# A nanobody against a DUF3303 domain-containing protein

The target, a DUF3303 domain-containing protein from a Gemmatimonadota bacterium: MVTNVISFDISKPYAYWKSAFDKASGFLADAGFELIYVGHTVTDESKCILIIRTPTVEALEAFMGQEALQPVMIESGHILESTKTVSCAG

The starting nanobody: QVQLVESGGGLVQPGGSLRLSCAASGFPVDKALMNWYRQVPGQGLEWVTSIMSEDFKVYADSVKGRFTVSRDNPKSTVSLQMNSLKPEDTGVYYCMALQFTANGKEHWGQGTQVTVSS

Predicted starting complex, target first:
């Protein structure tokens, strides 16, 4: 398992983005993913942080790279080009 | 044994309406991202709309205000209401399901032809 710290900007209010995220979050267990944290920075709600444990870095990349998800992510407010991922051992 | 079958295509005059249906089997439609795509003559495959829930629908700019996607979970169907049709809407319309599973597999229907012509 690896711990992935994912940061990105959102173009819509956090509550709107979170509502969309919650509709999709049920897939995490089926994908072998574990949600550790979802939130935003204390001072800026447009700065989102996800911490997700995955079996491998490649599993996260394959899931997030699905082209069919892009319109939904954009509509939720996720600014795709702002996404940064730091994958941590253990 | 996942299957998607589109229906409801046909020939219609500009300004007319059609309702497409996608019958799904082998999975619950509320456990997938359900999509419509179209193959327009002379162009590549174009995304049209996605539905995650009745509260979360996304449309391509070219169809906003004219097309409405809906889902009927008991009937395992997704529908596309197409109003104010234009010649540029002509194409083969495909239903696609992306299941929320570890393998994230796309399932495609065979398509239904929509022709908008005078």
């Amino acid at each position: 398992m690896v711990t992935n710290v994912i940061s990105f900007d959102i173009s819509k209010p956090y509550a709107y983005w979170k509502s969309a995220f919650d509709k999709a979050s049920g897939f995490l267990a089926d994908a072998g993913f574990e949600l550790i944290y979802v939130g935003h920075t204390v001072t800026d709600e447009s700065k989102c942080i996800l911490i997700i444990r995955t079996p491998t870095v490649e599993a996260l990349e394959a899931f997030m790279g699905q082209e069919a998800l892009q319109p939904v992510m954009i509509e939720s407010g996720h600014i795709l080009e702002s996404t940064k991922t730091v994958s941590c051992a253990g | 044994q996942v299957q998607l079958v589109e229906s409801g295509g046909g020939l219609v005059q500009p300004g007319g309406s059609l309702r497409l249906s996608c019958a799904a089997s082998g999975f619950p439609v509320d456990k997938a991202l359900m999509n419509w795509y179209r193959q327009v003559p002379g162009q590549g495959l174009e995304w049209v709309t996605s539905i995650m829930s009745e509260d979360f629908k996304v449309y391509a700019d070219s169809v906003k205000g004219r097309f409405t996607v809906s889902r009927d979970n008991p009937k395992s169907t997704v529908s596309l209401q197409m109003n104010s049709l234009k010649p540029e809407d002509t194409g083969v319309y495909y239903c696609m399901a992306l299941q929320f599973t570890a393998n994230g597999k796309e399932h495609w229907g065979q398509g239904t032809q929509v022709t908008v012509s005078s």

The site was mostly helical, with the target's hydrophobic F27, L69, P71 and V72 lying alongside charged K23 and E75. All three CDR loops of the binder reached it, as did framework residue W47. Residues are numbered sequentially along each chain, not by an antibody scheme.

All structures and changes in binding were computed rather than measured. Each candidate was made from the best design so far, the template, and compared with it.

## CDR1 and its surroundings

The first candidate carried V29I, at a CDR1 valine with no steady target contact. Predicted binding was unchanged. Isoleucine made no lasting contact either, so its extra carbon probably had nothing to offer the interface.

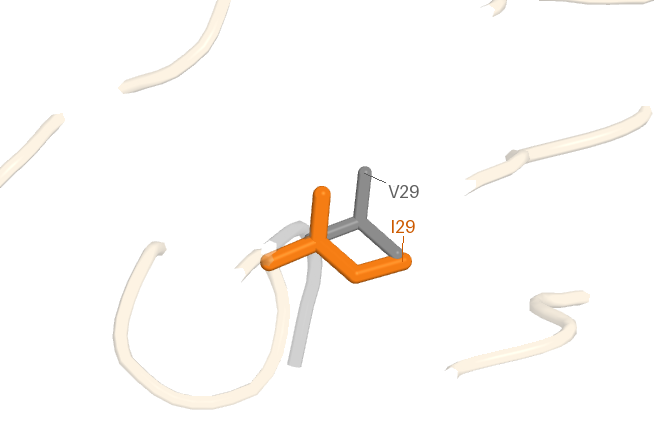
V29I is shown with the old side chain gray and the new one orange; target residues, otherwise blue, are too distant to be drawn. Here and below, any dashes link polar atoms that lie close in one sampled model; a bond that most other predictions lack is treated as absent in the text.

L33Y replaced a CDR1 leucine that rested on the target's V72. This candidate ranked worse. Tyrosine lay against target L69 instead, suggesting that a broad ring fitted this hydrophobic spot less well than an aliphatic chain.

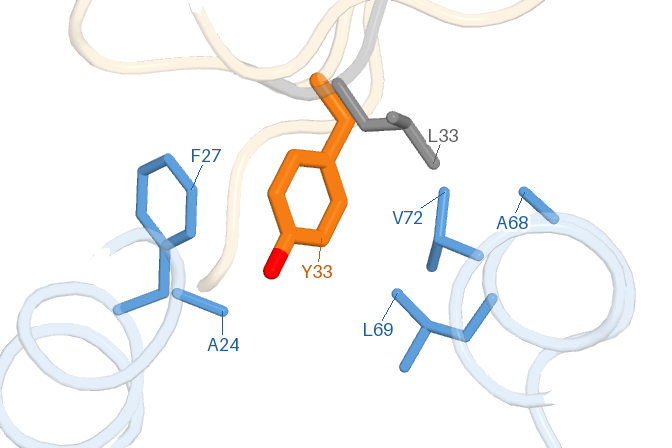
L33Y is shown with target A24, F27, A68, L69 and V72.

## CDR3 and the stretch around target Q66

G104I added a side chain where a CDR3 glycine had only grazed the target's Q66. Predicted binding improved, and the candidate became the template. Isoleucine packed against target F63 and Q66, probably covering surface that glycine had left open. Elsewhere, the binder's K31 gained a salt bridge to target D30.

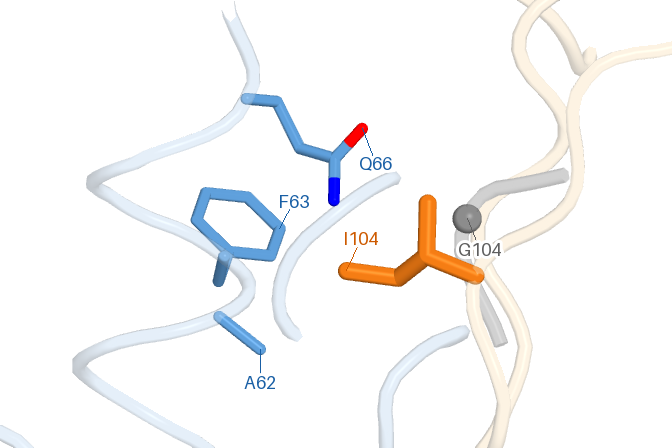
G104I is shown with target A62, F63 and Q66.

N35G in CDR1 came with T101S in CDR3; the asparagine had brushed target A68, and the threonine D30 and A31. The pair was predicted to be neutral and was not kept. Glycine had no steady contact, while serine stayed marginal, so the trimmed atoms apparently contributed little.

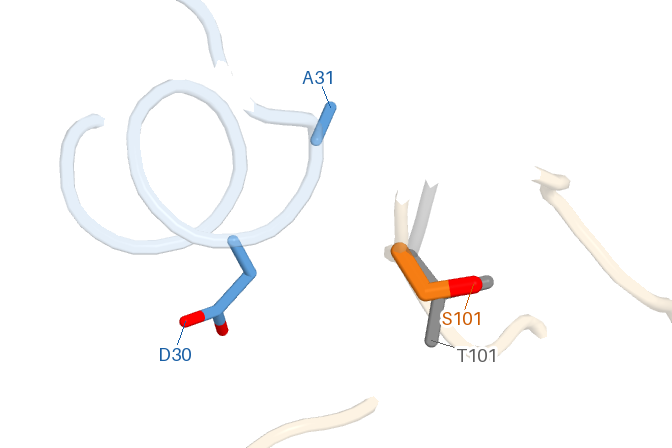
T101S is shown beside target D30 and A31.

I104L exchanged the isoleucine lying on target F63 and Q66 for its isomer. The modelled interaction became much weaker. Leucine met A62 and F63 but no longer packed against Q66, and the binder's M52 lost target V72. Since the isomers are similarly hydrophobic, the position of the branch probably mattered.

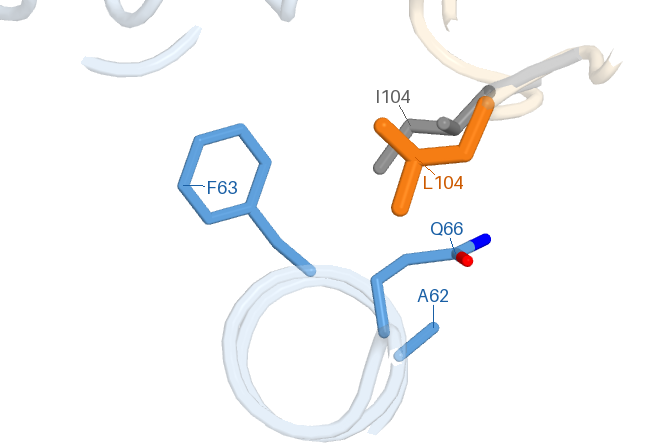
I104L is shown with target A62, F63 and Q66.

S50Y enlarged a CDR2 serine that lightly touched target A68 and V72. The predicted effect was strongly negative. The complex could not be modelled with confidence, leaving no new contacts to interpret; there may have been too little room for a ring.

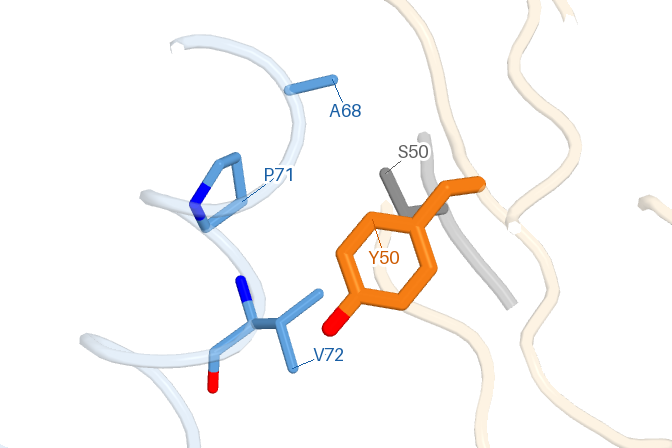
S50Y is shown with target A68, P71 and V72.

N35Q in CDR1 and E106Y in CDR3 altered residues that skimmed target A68 and Q66, respectively. Predicted binding was unchanged, and the template stood. Glutamine hydrogen-bonded to the A68 backbone, while tyrosine hydrogen-bonded to Q66 and lay against Q66 and A68. Losses may have offset these gains: the binder's L33 left target A68 and V72, and its I104 left F63.

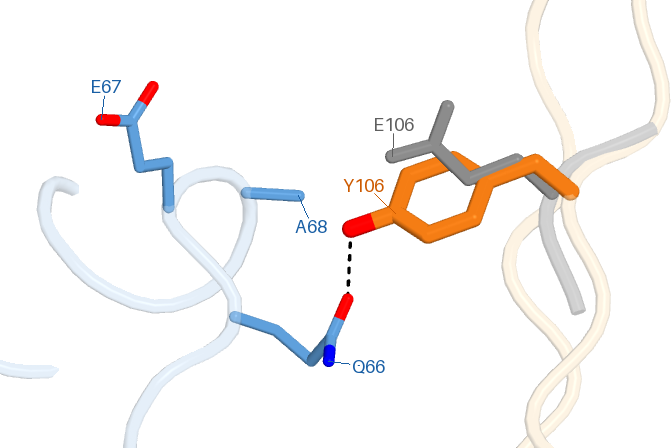
E106Y is shown with target Q66, E67 and A68.

## The charged residues D30 and K23 of the target

K31R changed the CDR1 lysine paired with target D30, and E106Q removed a CDR3 charge at the fringe of target Q66. The candidate ranked better, and both mutations were carried forward. Arginine preserved the salt bridge and glutamine remained peripheral, so the contacts did not explain the gain.

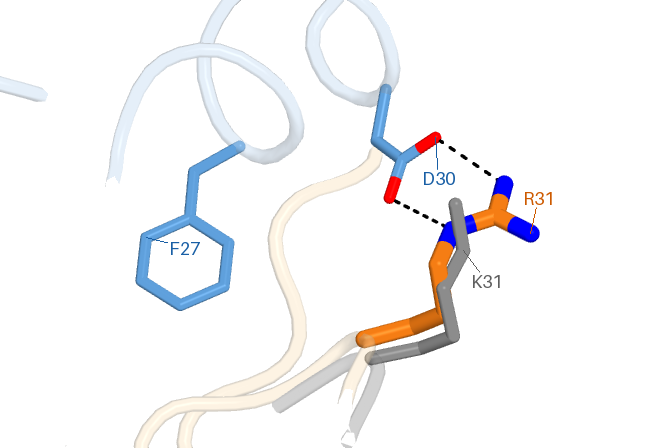
K31R is shown with target F27 and D30.

A32H replaced a CDR1 alanine just within reach of target F27, and S53R a CDR2 serine resting on target K23. Together they were predicted to be strongly deleterious. Both new residues kept those contacts, and the binder's D55 even gained a salt bridge to K23. Repulsion between arginine and lysine, or crowding by histidine, could have been responsible.

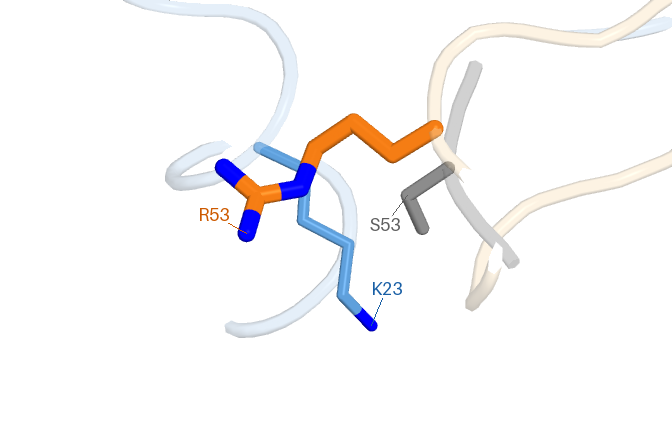
S53R is shown beside target K23.

## The hydrophobic patch around target F27

L98F and F100L swapped two CDR3 side chains: a leucine on target Q66 and a phenylalanine on F27, F63 and L69. Predicted binding was greatly reduced. F98 spread over Q66, A68 and L69, whereas L100 kept F27 and F63, lost L69 and formed a backbone hydrogen bond with target A31. A ring at 98 seemingly could not replace one at 100, although neither mutation was tested alone.

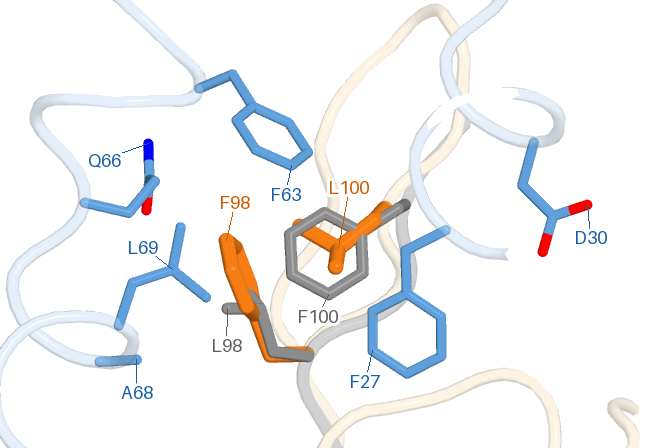
F100L and L98F are shown with target F27, D30, F63, Q66, A68 and L69.

D55P, at a CDR2 aspartate grazing target K23, was combined with F100Y, at the ring contacting F27, F63 and L69. This candidate ranked far worse. Proline stayed marginal, while tyrosine traded L69 for Q66 and hydrogen-bonded to the F63 backbone. A hydroxyl in nonpolar surroundings may have been costly, or proline may have strained CDR2.

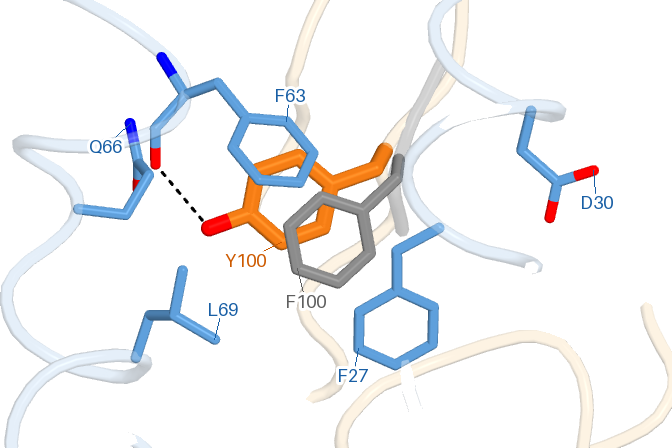
F100Y is shown with target F27, D30, F63, Q66 and L69.

L33Y was tried again, now with the binder's leucine touching target F27, L69 and V72. The predicted effect was negative. Tyrosine retained those partners and added packing and a hydrogen bond to the backbone of A68. The contacts alone did not explain the loss, though the ring may again have been too bulky.

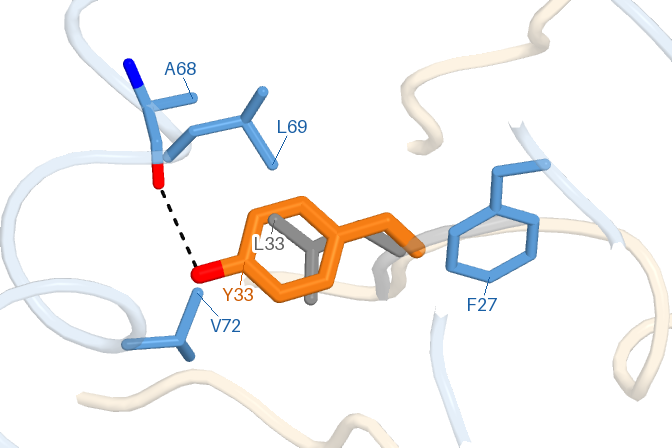
L33Y is shown with target F27, A68, L69 and V72.

V58I lengthened a CDR2 valine lying across target P71, V72 and E75, while F100Y again modified the ring on F27, F63 and L69. The modelled interaction weakened sharply. Both residues kept their partners, but the binder's L33 lost target L69, as in the other F100Y candidate. The repetition cast suspicion on the hydroxyl without isolating it.

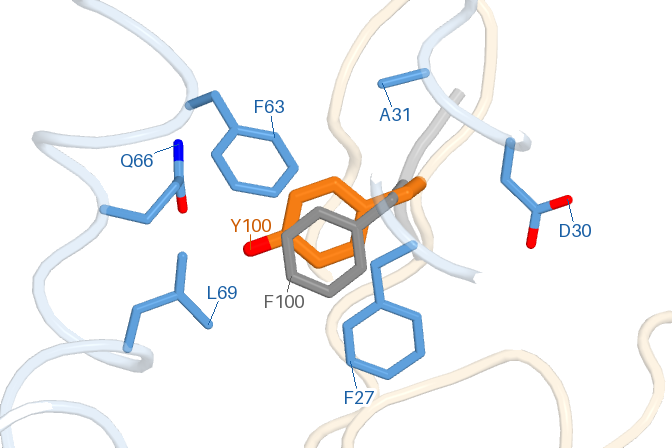
F100Y is shown with target F27, D30, A31, F63, Q66 and L69.

L33I moved the branch of the CDR1 side chain contacting target F27, L69 and V72. It was predicted to be neutral, and leucine stayed. Isoleucine held F27 and V72 but released L69, which the binder's L98 picked up, perhaps in compensation. Unlike position 104, this one accepted either isomer.

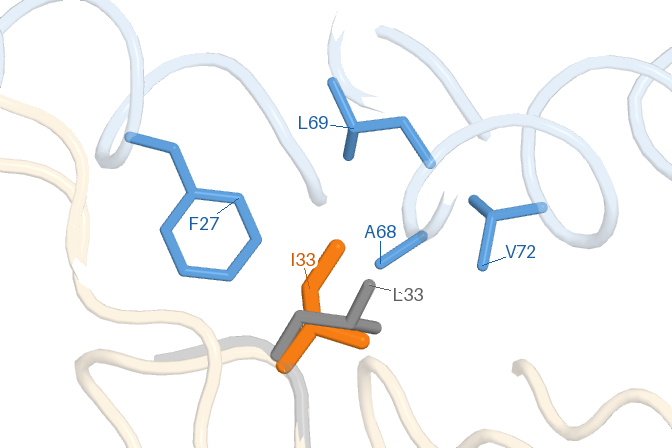
L33I is shown with target F27, A68, L69 and V72.

A32K replaced the CDR1 alanine that brushed target F27, and F100I the CDR3 ring on F27, F63 and L69. Predicted binding was reduced. Lysine hardly engaged F27, while isoleucine touched target F27, D30, A31 and F63 but missed L69. Lost aromatic packing was a plausible cause, though the lysine could also have contributed.

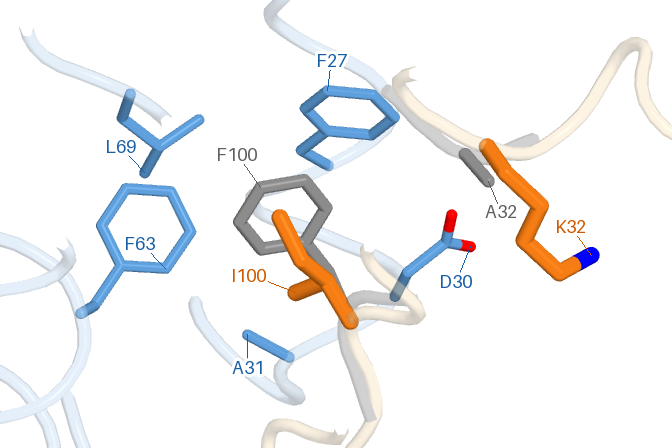
F100I and A32K are shown with target F27, D30, A31, F63 and L69.

## Along the target from K23 to A31

M52V shortened a CDR2 methionine touching target K23, A24, F27 and V72, and A102P replaced a CDR3 alanine skimming D30 and A31. The modelled interaction grew stronger, and both entered the template. Valine kept the same partners, proline settled against A31, and the binder's D55 gained packing and a backbone hydrogen bond with K23. Both new residues are less flexible, which may have lowered the cost of ordering the loops; their separate contributions were unknown.

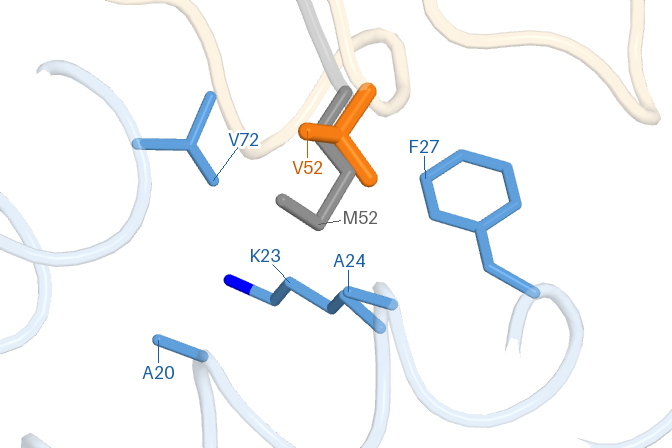
M52V is shown with target A20, K23, A24, F27 and V72.

R31K restored lysine where the CDR1 arginine paired with target D30. Predicted binding was unchanged, so arginine remained. Lysine formed the same salt bridge, suggesting that either positive residue served. The earlier gain may therefore have owed more to E106Q, which was never tested alone.

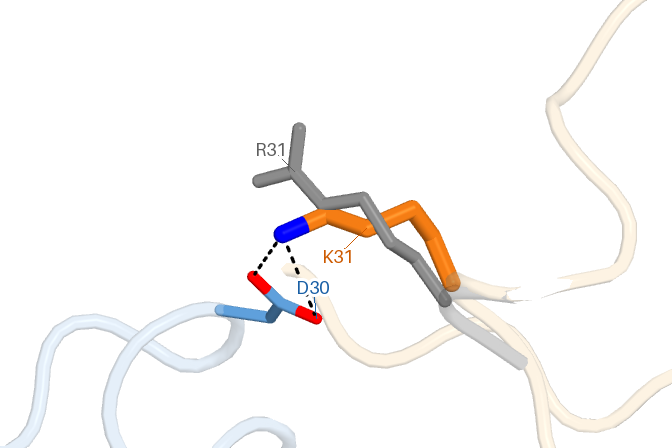
R31K is shown beside target D30.

## The whole interface

The best design carried K31R, M52V, A102P, G104I and E106Q. It ranked far better than the starting nanobody, and its interface was predicted with confidence.

Its sequence: QVQLVESGGGLVQPGGSLRLSCAASGFPVDRALMNWYRQVPGQGLEWVTSIVSEDFKVYADSVKGRFTVSRDNPKSTVSLQMNSLKPEDTGVYYCMALQFTPNIKQHWGQGTQVTVSS

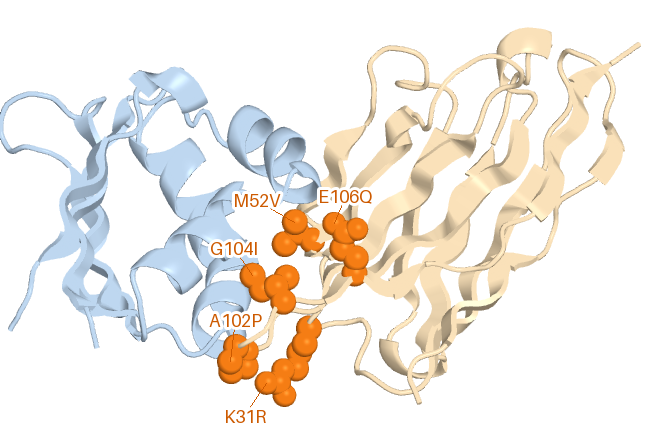
The final complex is shown with the target pale blue, the binder pale orange and side chains that differ from the start as orange spheres.

The predictions favored closely fitted nonpolar side chains over the target's F27, F63, L69 and V72. On the binder, that meant isoleucine at 104, the only gain traced to a single mutation, leucine or isoleucine at 33, and probably phenylalanine at 100, whose replacements all ranked worse but always came with another mutation. Valine at 52 with proline at 102 was favored as a pair, as was arginine at 31 with glutamine at 106, although lysine also served opposite target D30. The binder's W47, F56 and V58 covered the target's P71, V72 and E75.

The predictions disfavored tyrosine at 33 or 50, leucine at 104, and the combination of histidine at 32 with arginine at 53. Added hydrogen bonds did not reliably help, and side-chain shape appeared to matter more than added bulk.